# Tuning a nanobody against ribosomal protein uL23

The target was bacterial large ribosomal subunit protein uL23: MRGTLVLLRPVITERSMTETGSGRYTFEVIKDATKQEIAAAVAEAFKVDVVDVNTMTVRGKERRLGRRIGRRPDWKKAIVTIAEGQKIERYFVEGV

The starting binder was a 117-residue nanobody: QVQLVESGGGLVQPGGSLRLSCAASRSLLDFNFMGWYRQAPGKERESVASHLFESVTTYADSVKGRFTISRDNAKNTVYLQMNSLKPEDTAVYYCTTWERRTREQSWGQGTQVTVSS

Modelled complex:
């Protein structure tokens, strides 16, 4: 497995921060990461028990590229659920 | 609402072996996560071994190389093979799973494992 390299960054929004109270943590991951790879990476990086992983593709937003209109690349989001009573302490401080 | 029933605990001498079983009331294919936790008197419940997506296996450092989690989907049963048992392994062992629809962790009643001379 590619280890923790599949985790690119935490996704920090009002919703994702609220979800941490329920043991759910949101990350951007590399586009071909599997749920198995993501679970193993989070468990290794943060020493937590991962109980579920949900992934989804997020469509890139339109942007201006000089004199033309382009679209940012699609990216992959993962919502990782960890076991009751555990938490990821470094989620929003230093990225992953 | 899954029911989990542990069995296979007992008294064993140091260095001995036990095999715990956890029978589920529904197909194990309904669950992505199955795990074993333990709790010694006066201590917090701790993770021992877990199995996620039928392929991601995690062990506590204190049990690596001695304990093995496995499953038999045909029997709806998860196992914990415990070898080279030590007195510090004495605890009530709980089987647990995660229910995605309710977003809740489900627990069995526990089975006592005692390692003593």

The site spanned target strand residues R24, V51 to N54 and T81, a helix carrying K35, Q36 and A40, and loops carrying D49, V50 and E84. The binder met it with its three CDR loops and some framework.

Numbering runs sequentially along each chain rather than by an antibody scheme, and residues belong to the binder unless assigned to the target. All structures and binding effects here were computed, not measured. Each mutant was built on and compared with the working design, the best one so far.

## F53W + R100H + Q105G

The predicted binding call for F53W + R100H + Q105G was a loss. In CDR2, F53 had rested against target K35, Q36 and V53. In CDR3, R100 had formed a salt bridge with target D52, and Q105 a hydrogen bond to the target's E84 backbone. The mutant could not be placed reliably, perhaps partly because histidine, short and mostly neutral, replaces arginine poorly.

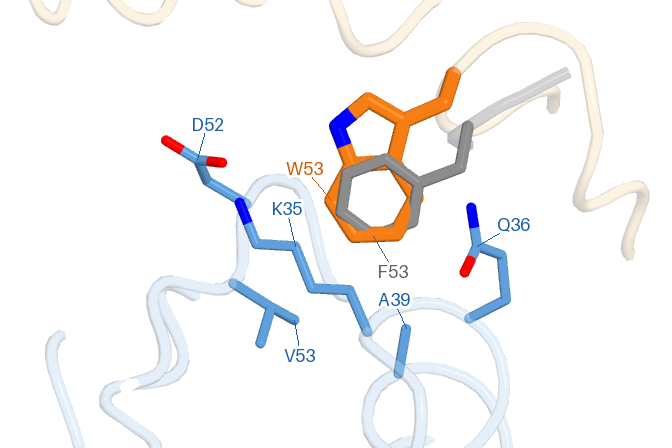
F53W, with the old side chain gray, the new one orange, and target K35, Q36, D52 and V53 blue. Dashes in these pictures mark polar contacts in a single prediction; only those that persist from model to model count as bonds in the text.

## F53L + E54G + T58G

With F53L + E54G + T58G, modelled binding worsened. Of these CDR2 residues, E54 had lacked a steady partner and T58 had only grazed target D49. No dependable complex emerged. Leucine removed the ring at 53, while two glycines may have made the loop too flexible.

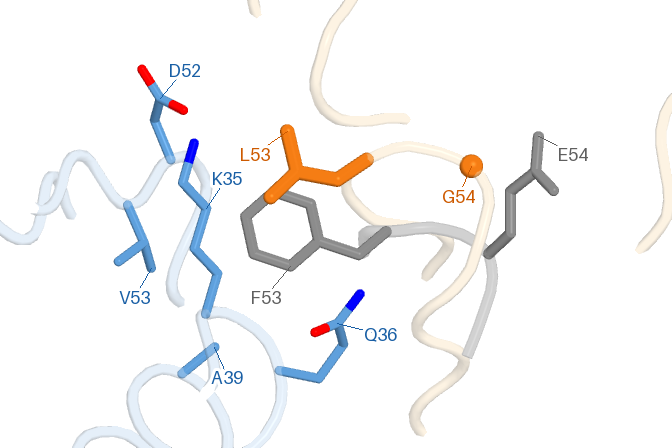
F53L and E54G, shown with target K35, Q36 and V53.

## L29S + F33Y + R103Q

For complex formation, the computed consequence of L29S + F33Y + R103Q was a gain. In CDR1, F33 had touched only target V51, whereas Y33 lay against target D49, V50 and V51 and hydrogen-bonded to that aspartate. In CDR3, Q103 replaced a positive charge beside target R24 with a hydrogen bond to it.

Position 29 had no steady contact either way, and S50 took over from S47 in bonding to target D49. The added hydroxyl and the relieved repulsion plausibly both helped. This mutant became the working design.

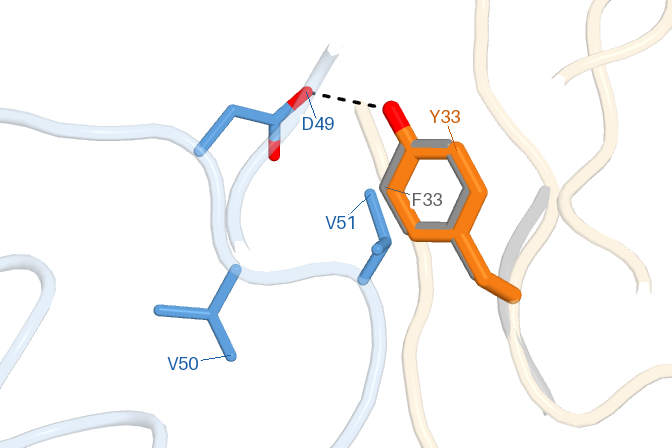
F33Y, shown with target D49, V50 and V51.

## Y33F + F53M + Q103R

Swapping in Y33F + F53M + Q103R left a weaker predicted binder. F33 kept its packing but could not hydrogen-bond to target D49, and R103 again set like charges together at target R24. Where F53 had covered target K35, Q36, D52 and V53, methionine reached only the lysine. New hydrogen bonds elsewhere, including S55 to target Q36, apparently did not compensate.

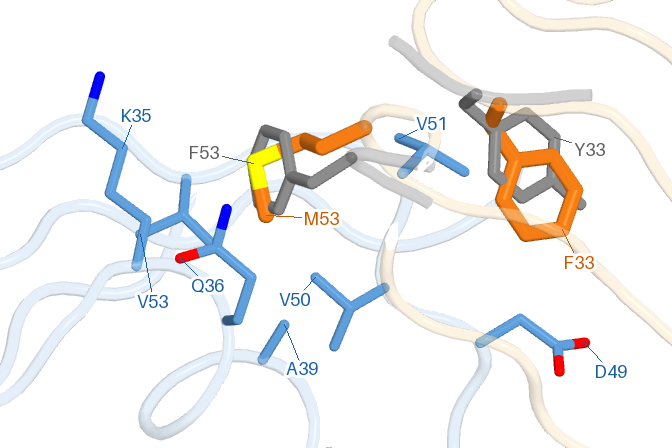
Y33F and F53M, shown with target K35, Q36, D49 and V51.

## Y33F + E54D

Per the model, Y33F + E54D probably impaired recognition of the target. F33 retained only target V51, and both it and S50 were left without hydrogen bonds to target D49. Position 54 had no steady partner before or after, making the missing hydroxyl the likelier cause.

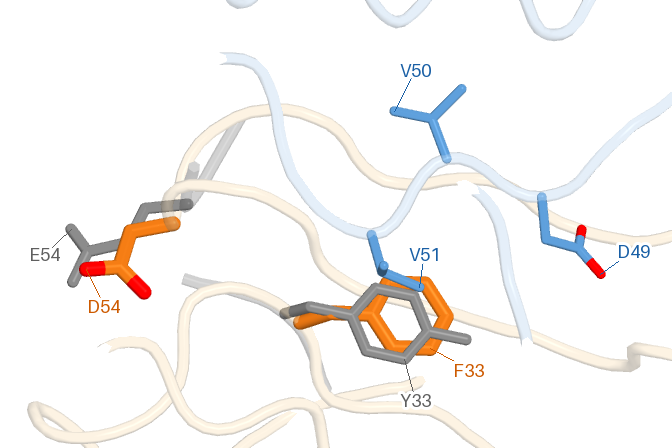
Y33F and E54D, shown with target D49, V50 and V51.

## L52P + S55E

After L52P + S55E, the binder's predicted hold was far looser. In CDR2, L52 had nestled against target V50 and V51, while S55 had brushed target Q36. The mutant found no convincing placement. Proline may have bent the backbone as well as shrinking a hydrophobic contact.

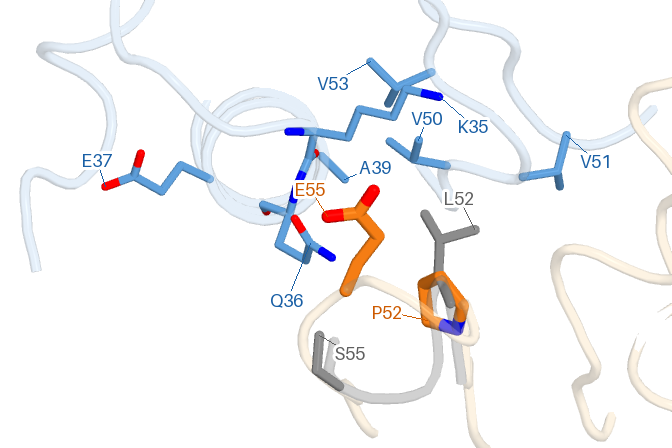
L52P and S55E laid onto the earlier pose, with target Q36, E37, V50 and V51.

## N32W + V56I + Q105G

The computed verdict on N32W + V56I + Q105G was a large loss of binding. N32 in CDR1 had skimmed target D52, V56 in CDR2 had met target Q36, and Q105 had held target E84. With no trustworthy complex, crowding by tryptophan and removal of the glutamine side chain both remained possible causes.

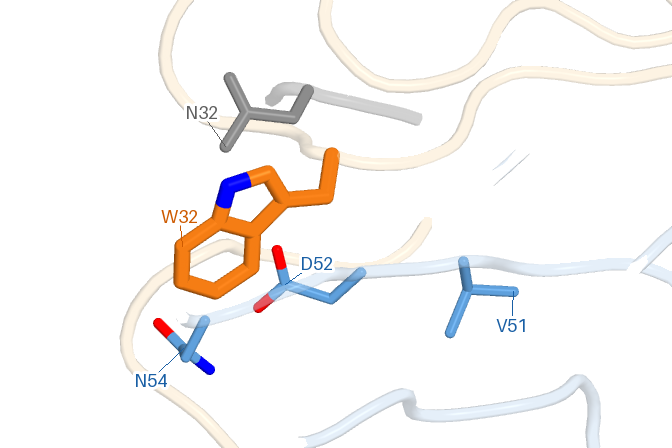
N32W laid onto the earlier pose, with target V51, D52 and N54.

## N32K + Y33K + L52W + V56S

With N32K + Y33K + L52W + V56S, predicted binding worsened sharply. Y33 and L52 had together covered target V50 and V51. The new contacts could not be assigned, but a charged lysine and a bulky tryptophan seemed poor matches for that small nonpolar patch.

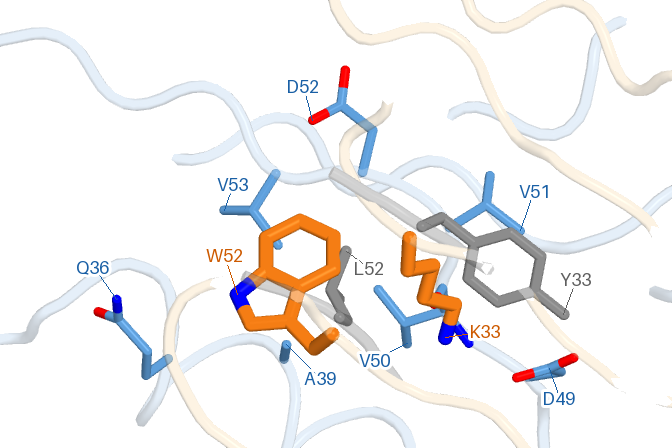
L52W and Y33K laid onto the earlier pose, with target D49, V50 and V51.

## S55T + Q103R

The modelled consequence of S55T + Q103R for complex formation was a loss. T55, like serine, only brushed target Q36. R103 exchanged the hydrogen bond to target R24 for a close approach of positive charges. That repulsion was the likelier culprit, and the mutant fell behind despite new bonds such as framework W107 to target E84.

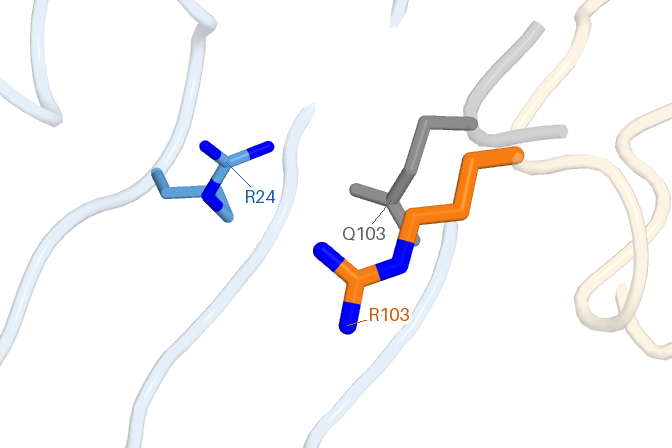
Q103R, shown with target R24.

## N32T + Y33N + F53W + R100Y

Introducing N32T + Y33N + F53W + R100Y gave a binder expected to be weaker. It also settled in a different pose. T32 and N33 bonded to the backbone near the target's N terminus, W53 lay among target L7 to P10, F27 and F46, and Y100 bonded to target E28. Giving up the links to target D49 and D52 may have released the original site.

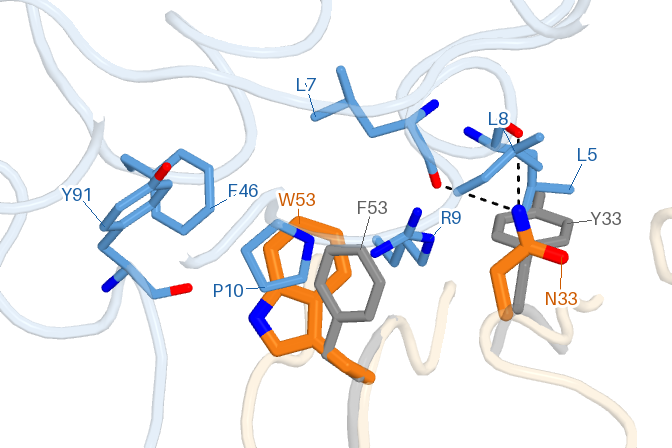
F53W and Y33N, with the old binder laid onto the new pose beside target L5, L7, L8 and F46.

## L52F + F53P

According to the model, L52F + F53P severely impaired recognition. These neighbors had covered target V50 to V53 and part of the helix, and their replacements yielded no reliable pose. Enlarging one while replacing the other's aromatic ring with proline probably spoiled the fit of CDR2.

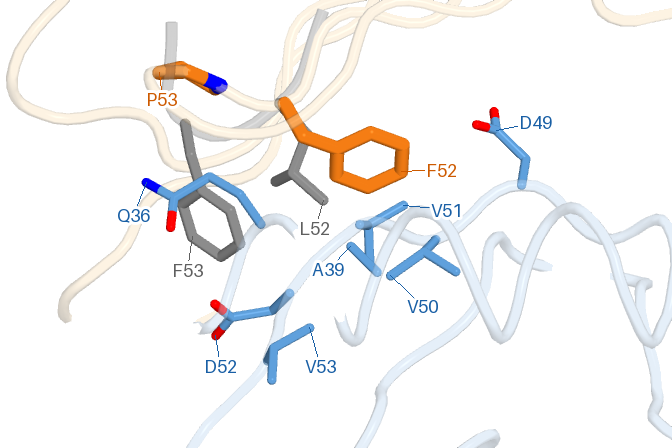
L52F and F53P laid onto the earlier pose, with target Q36, V50, V51 and V53.

## L52F + Q105R

The change L52F + Q105R made the computed hold much looser. Phenylalanine kept position 52 hydrophobic, and arginine might in principle have paired with target E84, yet no credible complex formed. Shape may have mattered as much as hydrophobicity against target V50 and V51, though neither swap was tested alone.

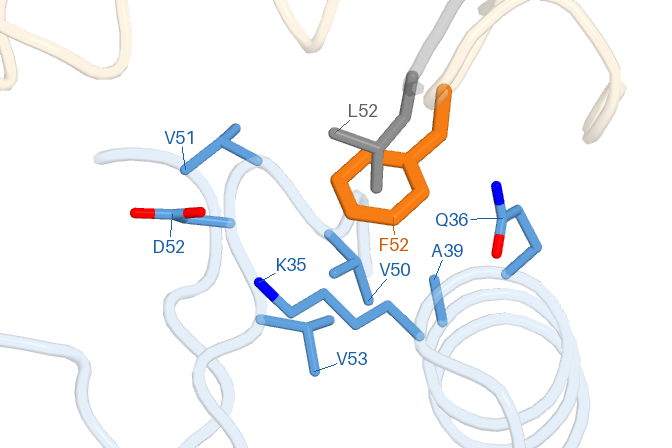
L52F, shown with target Q36, V50 and V51.

## Y33L + W98H

The binding prediction for Y33L + W98H was a large loss. Y33 and CDR3's W98 had both leaned on target V51, with W98 also reaching target T81. The mutant's position was unresolved, but smaller side chains presumably covered less of this surface, and leucine had no hydroxyl for target D49.

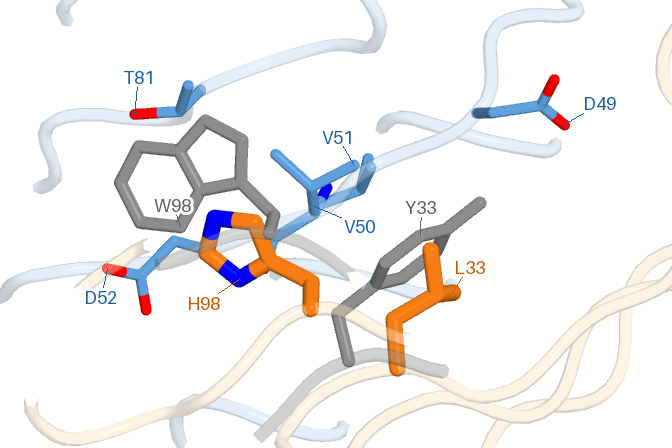
W98H and Y33L, shown with target D49, V51 and T81.

## S50R + L52Y + S55L

Under S50R + L52Y + S55L, modelled binding deteriorated greatly. S50 had hydrogen-bonded to target D49, next to the valines covered by L52. No pose was dependable. Although arginine can pair with aspartate, three larger side chains may have overfilled the CDR2 face.

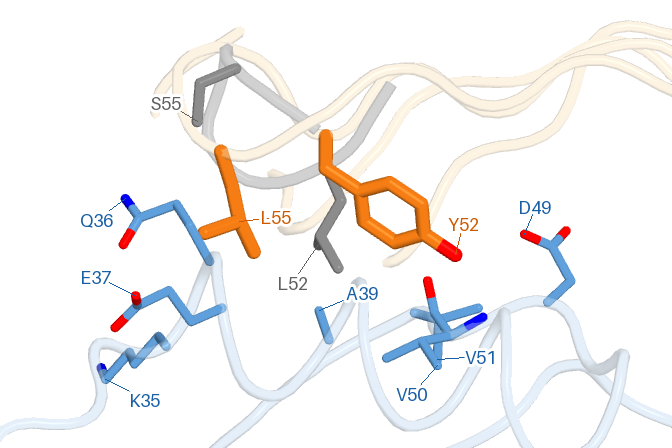
L52Y and S55L laid onto the earlier pose, with target Q36, V50 and V51.

## N32D + S55T

For N32D + S55T, the predicted effect on complex formation was a gain. D32 had no steady contact where asparagine had grazed target D52, and T55 still only brushed target Q36. The contacts did not explain the improvement. Both swaps entered the working design.

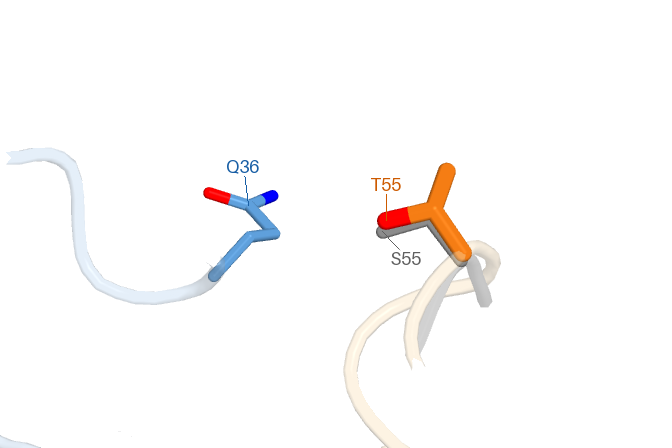
S55T, shown with target Q36.

## Y33R + F53P + W98F + R100K

Swapping in Y33R + F53P + W98F + R100K left a far weaker binder in the prediction. Three aromatic contacts changed together, along with the arginine that had linked target D52 and N54. The mutant could not be placed with confidence. Lost packing was a reasonable explanation, but no single swap could be blamed.

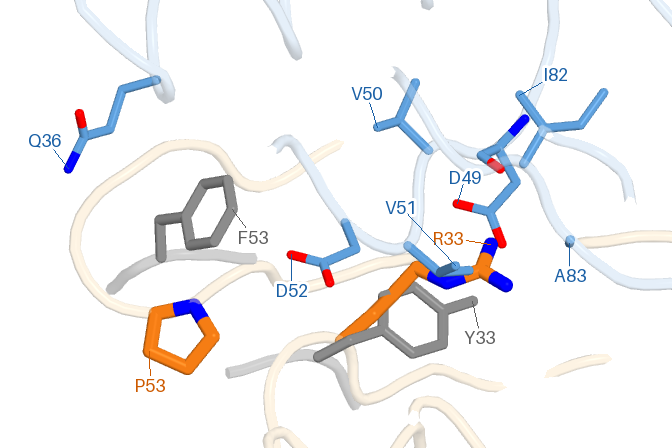
Y33R and F53P laid onto the earlier pose, with target Q36, D49, V51 and D52.

## F53V + T55S

Per the model, F53V + T55S greatly impaired recognition. No reliable complex remained. Serine at 55 had served in earlier working designs, so suspicion fell on valine, probably too short to span target K35, Q36, D52 and V53 as the ring had.

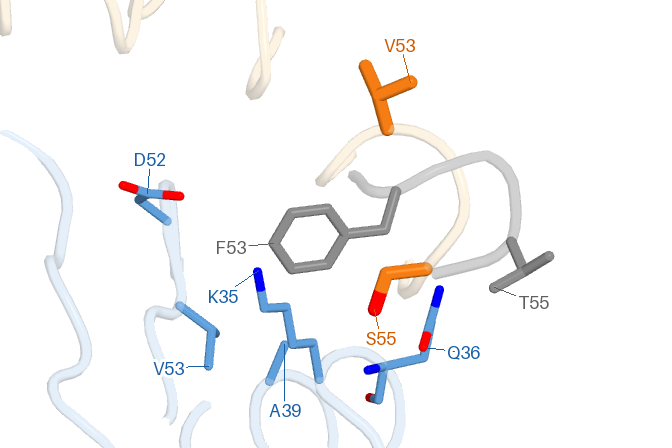
F53V and T55S, shown with target K35, Q36, D52 and V53.

## M34V + T55S + W98Y + R100K

After M34V + T55S + W98Y + R100K, the predicted hold was tighter. Y98 preserved tryptophan's contacts with target V51, D52 and T81. K100 kept the salt bridge to target D52, although it lost the bond to target N54 and approached the positive target K35.

Position 34 in CDR1 had no steady contact either way, and 55 stayed marginal. Q105 gained packing against target A83, while D32 came near the like-charged target D52. These mixed changes offered no clear cause for the gain. All four swaps were carried forward.

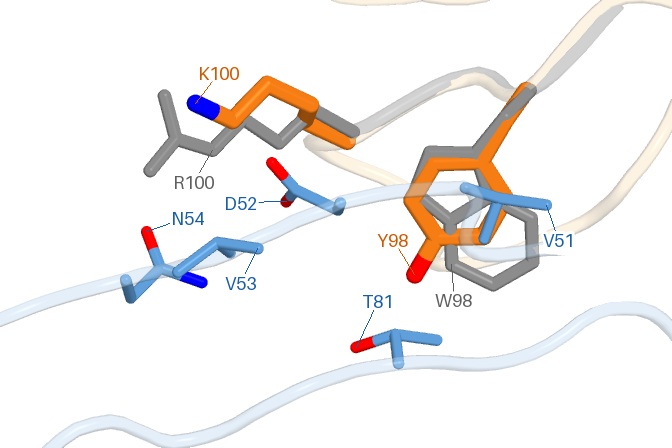
W98Y and R100K, shown with target V51, D52, N54 and T81.

## Y33H + F53D + Y98F

The computed binding call for Y33H + F53D + Y98F was a large loss. The three rings had covered target D49 to V53, and the mutant had no convincing pose. Aspartate at 53 may have been especially costly, replacing a broad nonpolar surface with negative charge near target D52.

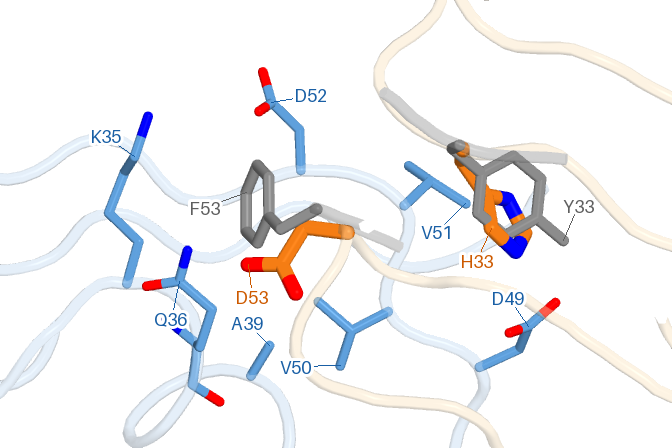
Y33H and F53D laid onto the earlier pose, with target K35, D49, V51 and D52.

## The best design and what the target favored

The best design carried L29S + N32D + F33Y + M34V + W98Y + R100K + R103Q: QVQLVESGGGLVQPGGSLRLSCAASRSLSDFDYVGWYRQAPGKERESVASHLFESVTTYADSVKGRFTISRDNAKNTVYLQMNSLKPEDTAVYYCTTYEKRTQEQSWGQGTQVTVSS

Its predicted binding was far better than the starting binder's, and its interface was modelled with moderate confidence.

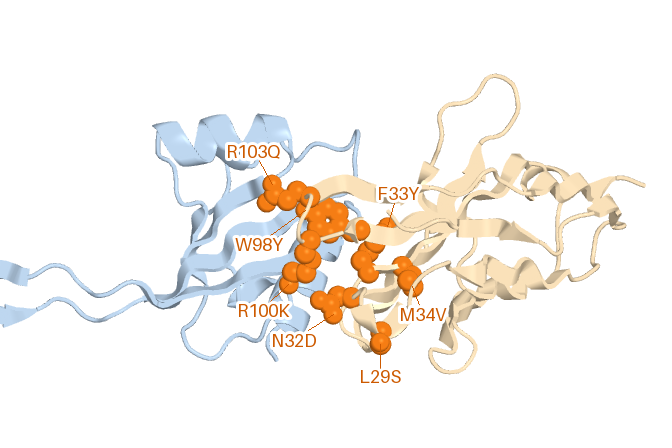
The whole final complex, with the target pale blue, the binder pale orange and side chains differing from the start as orange spheres.

Because swaps always came in groups, the preferences at each position were inferences. The predictions favored a nonpolar core over target V50 to V53 and the adjoining helix: tyrosine at 33, leucine at 52, phenylalanine at 53, and tyrosine or tryptophan at 98, with V56 alongside.

Around that core, they favored hydroxyls at Y33, Y37 and S50 for target D49, lysine or arginine at 100 for target D52, and neutral glutamines at 103 and 105 for target R24 and the target's E84 backbone.

They argued against replacing L52 or F53, even with other hydrophobic residues, since every mutant that did so fell behind. They also disfavored proline in CDR2, removing the hydroxyl at 33, and placing arginine at 103 beside target R24.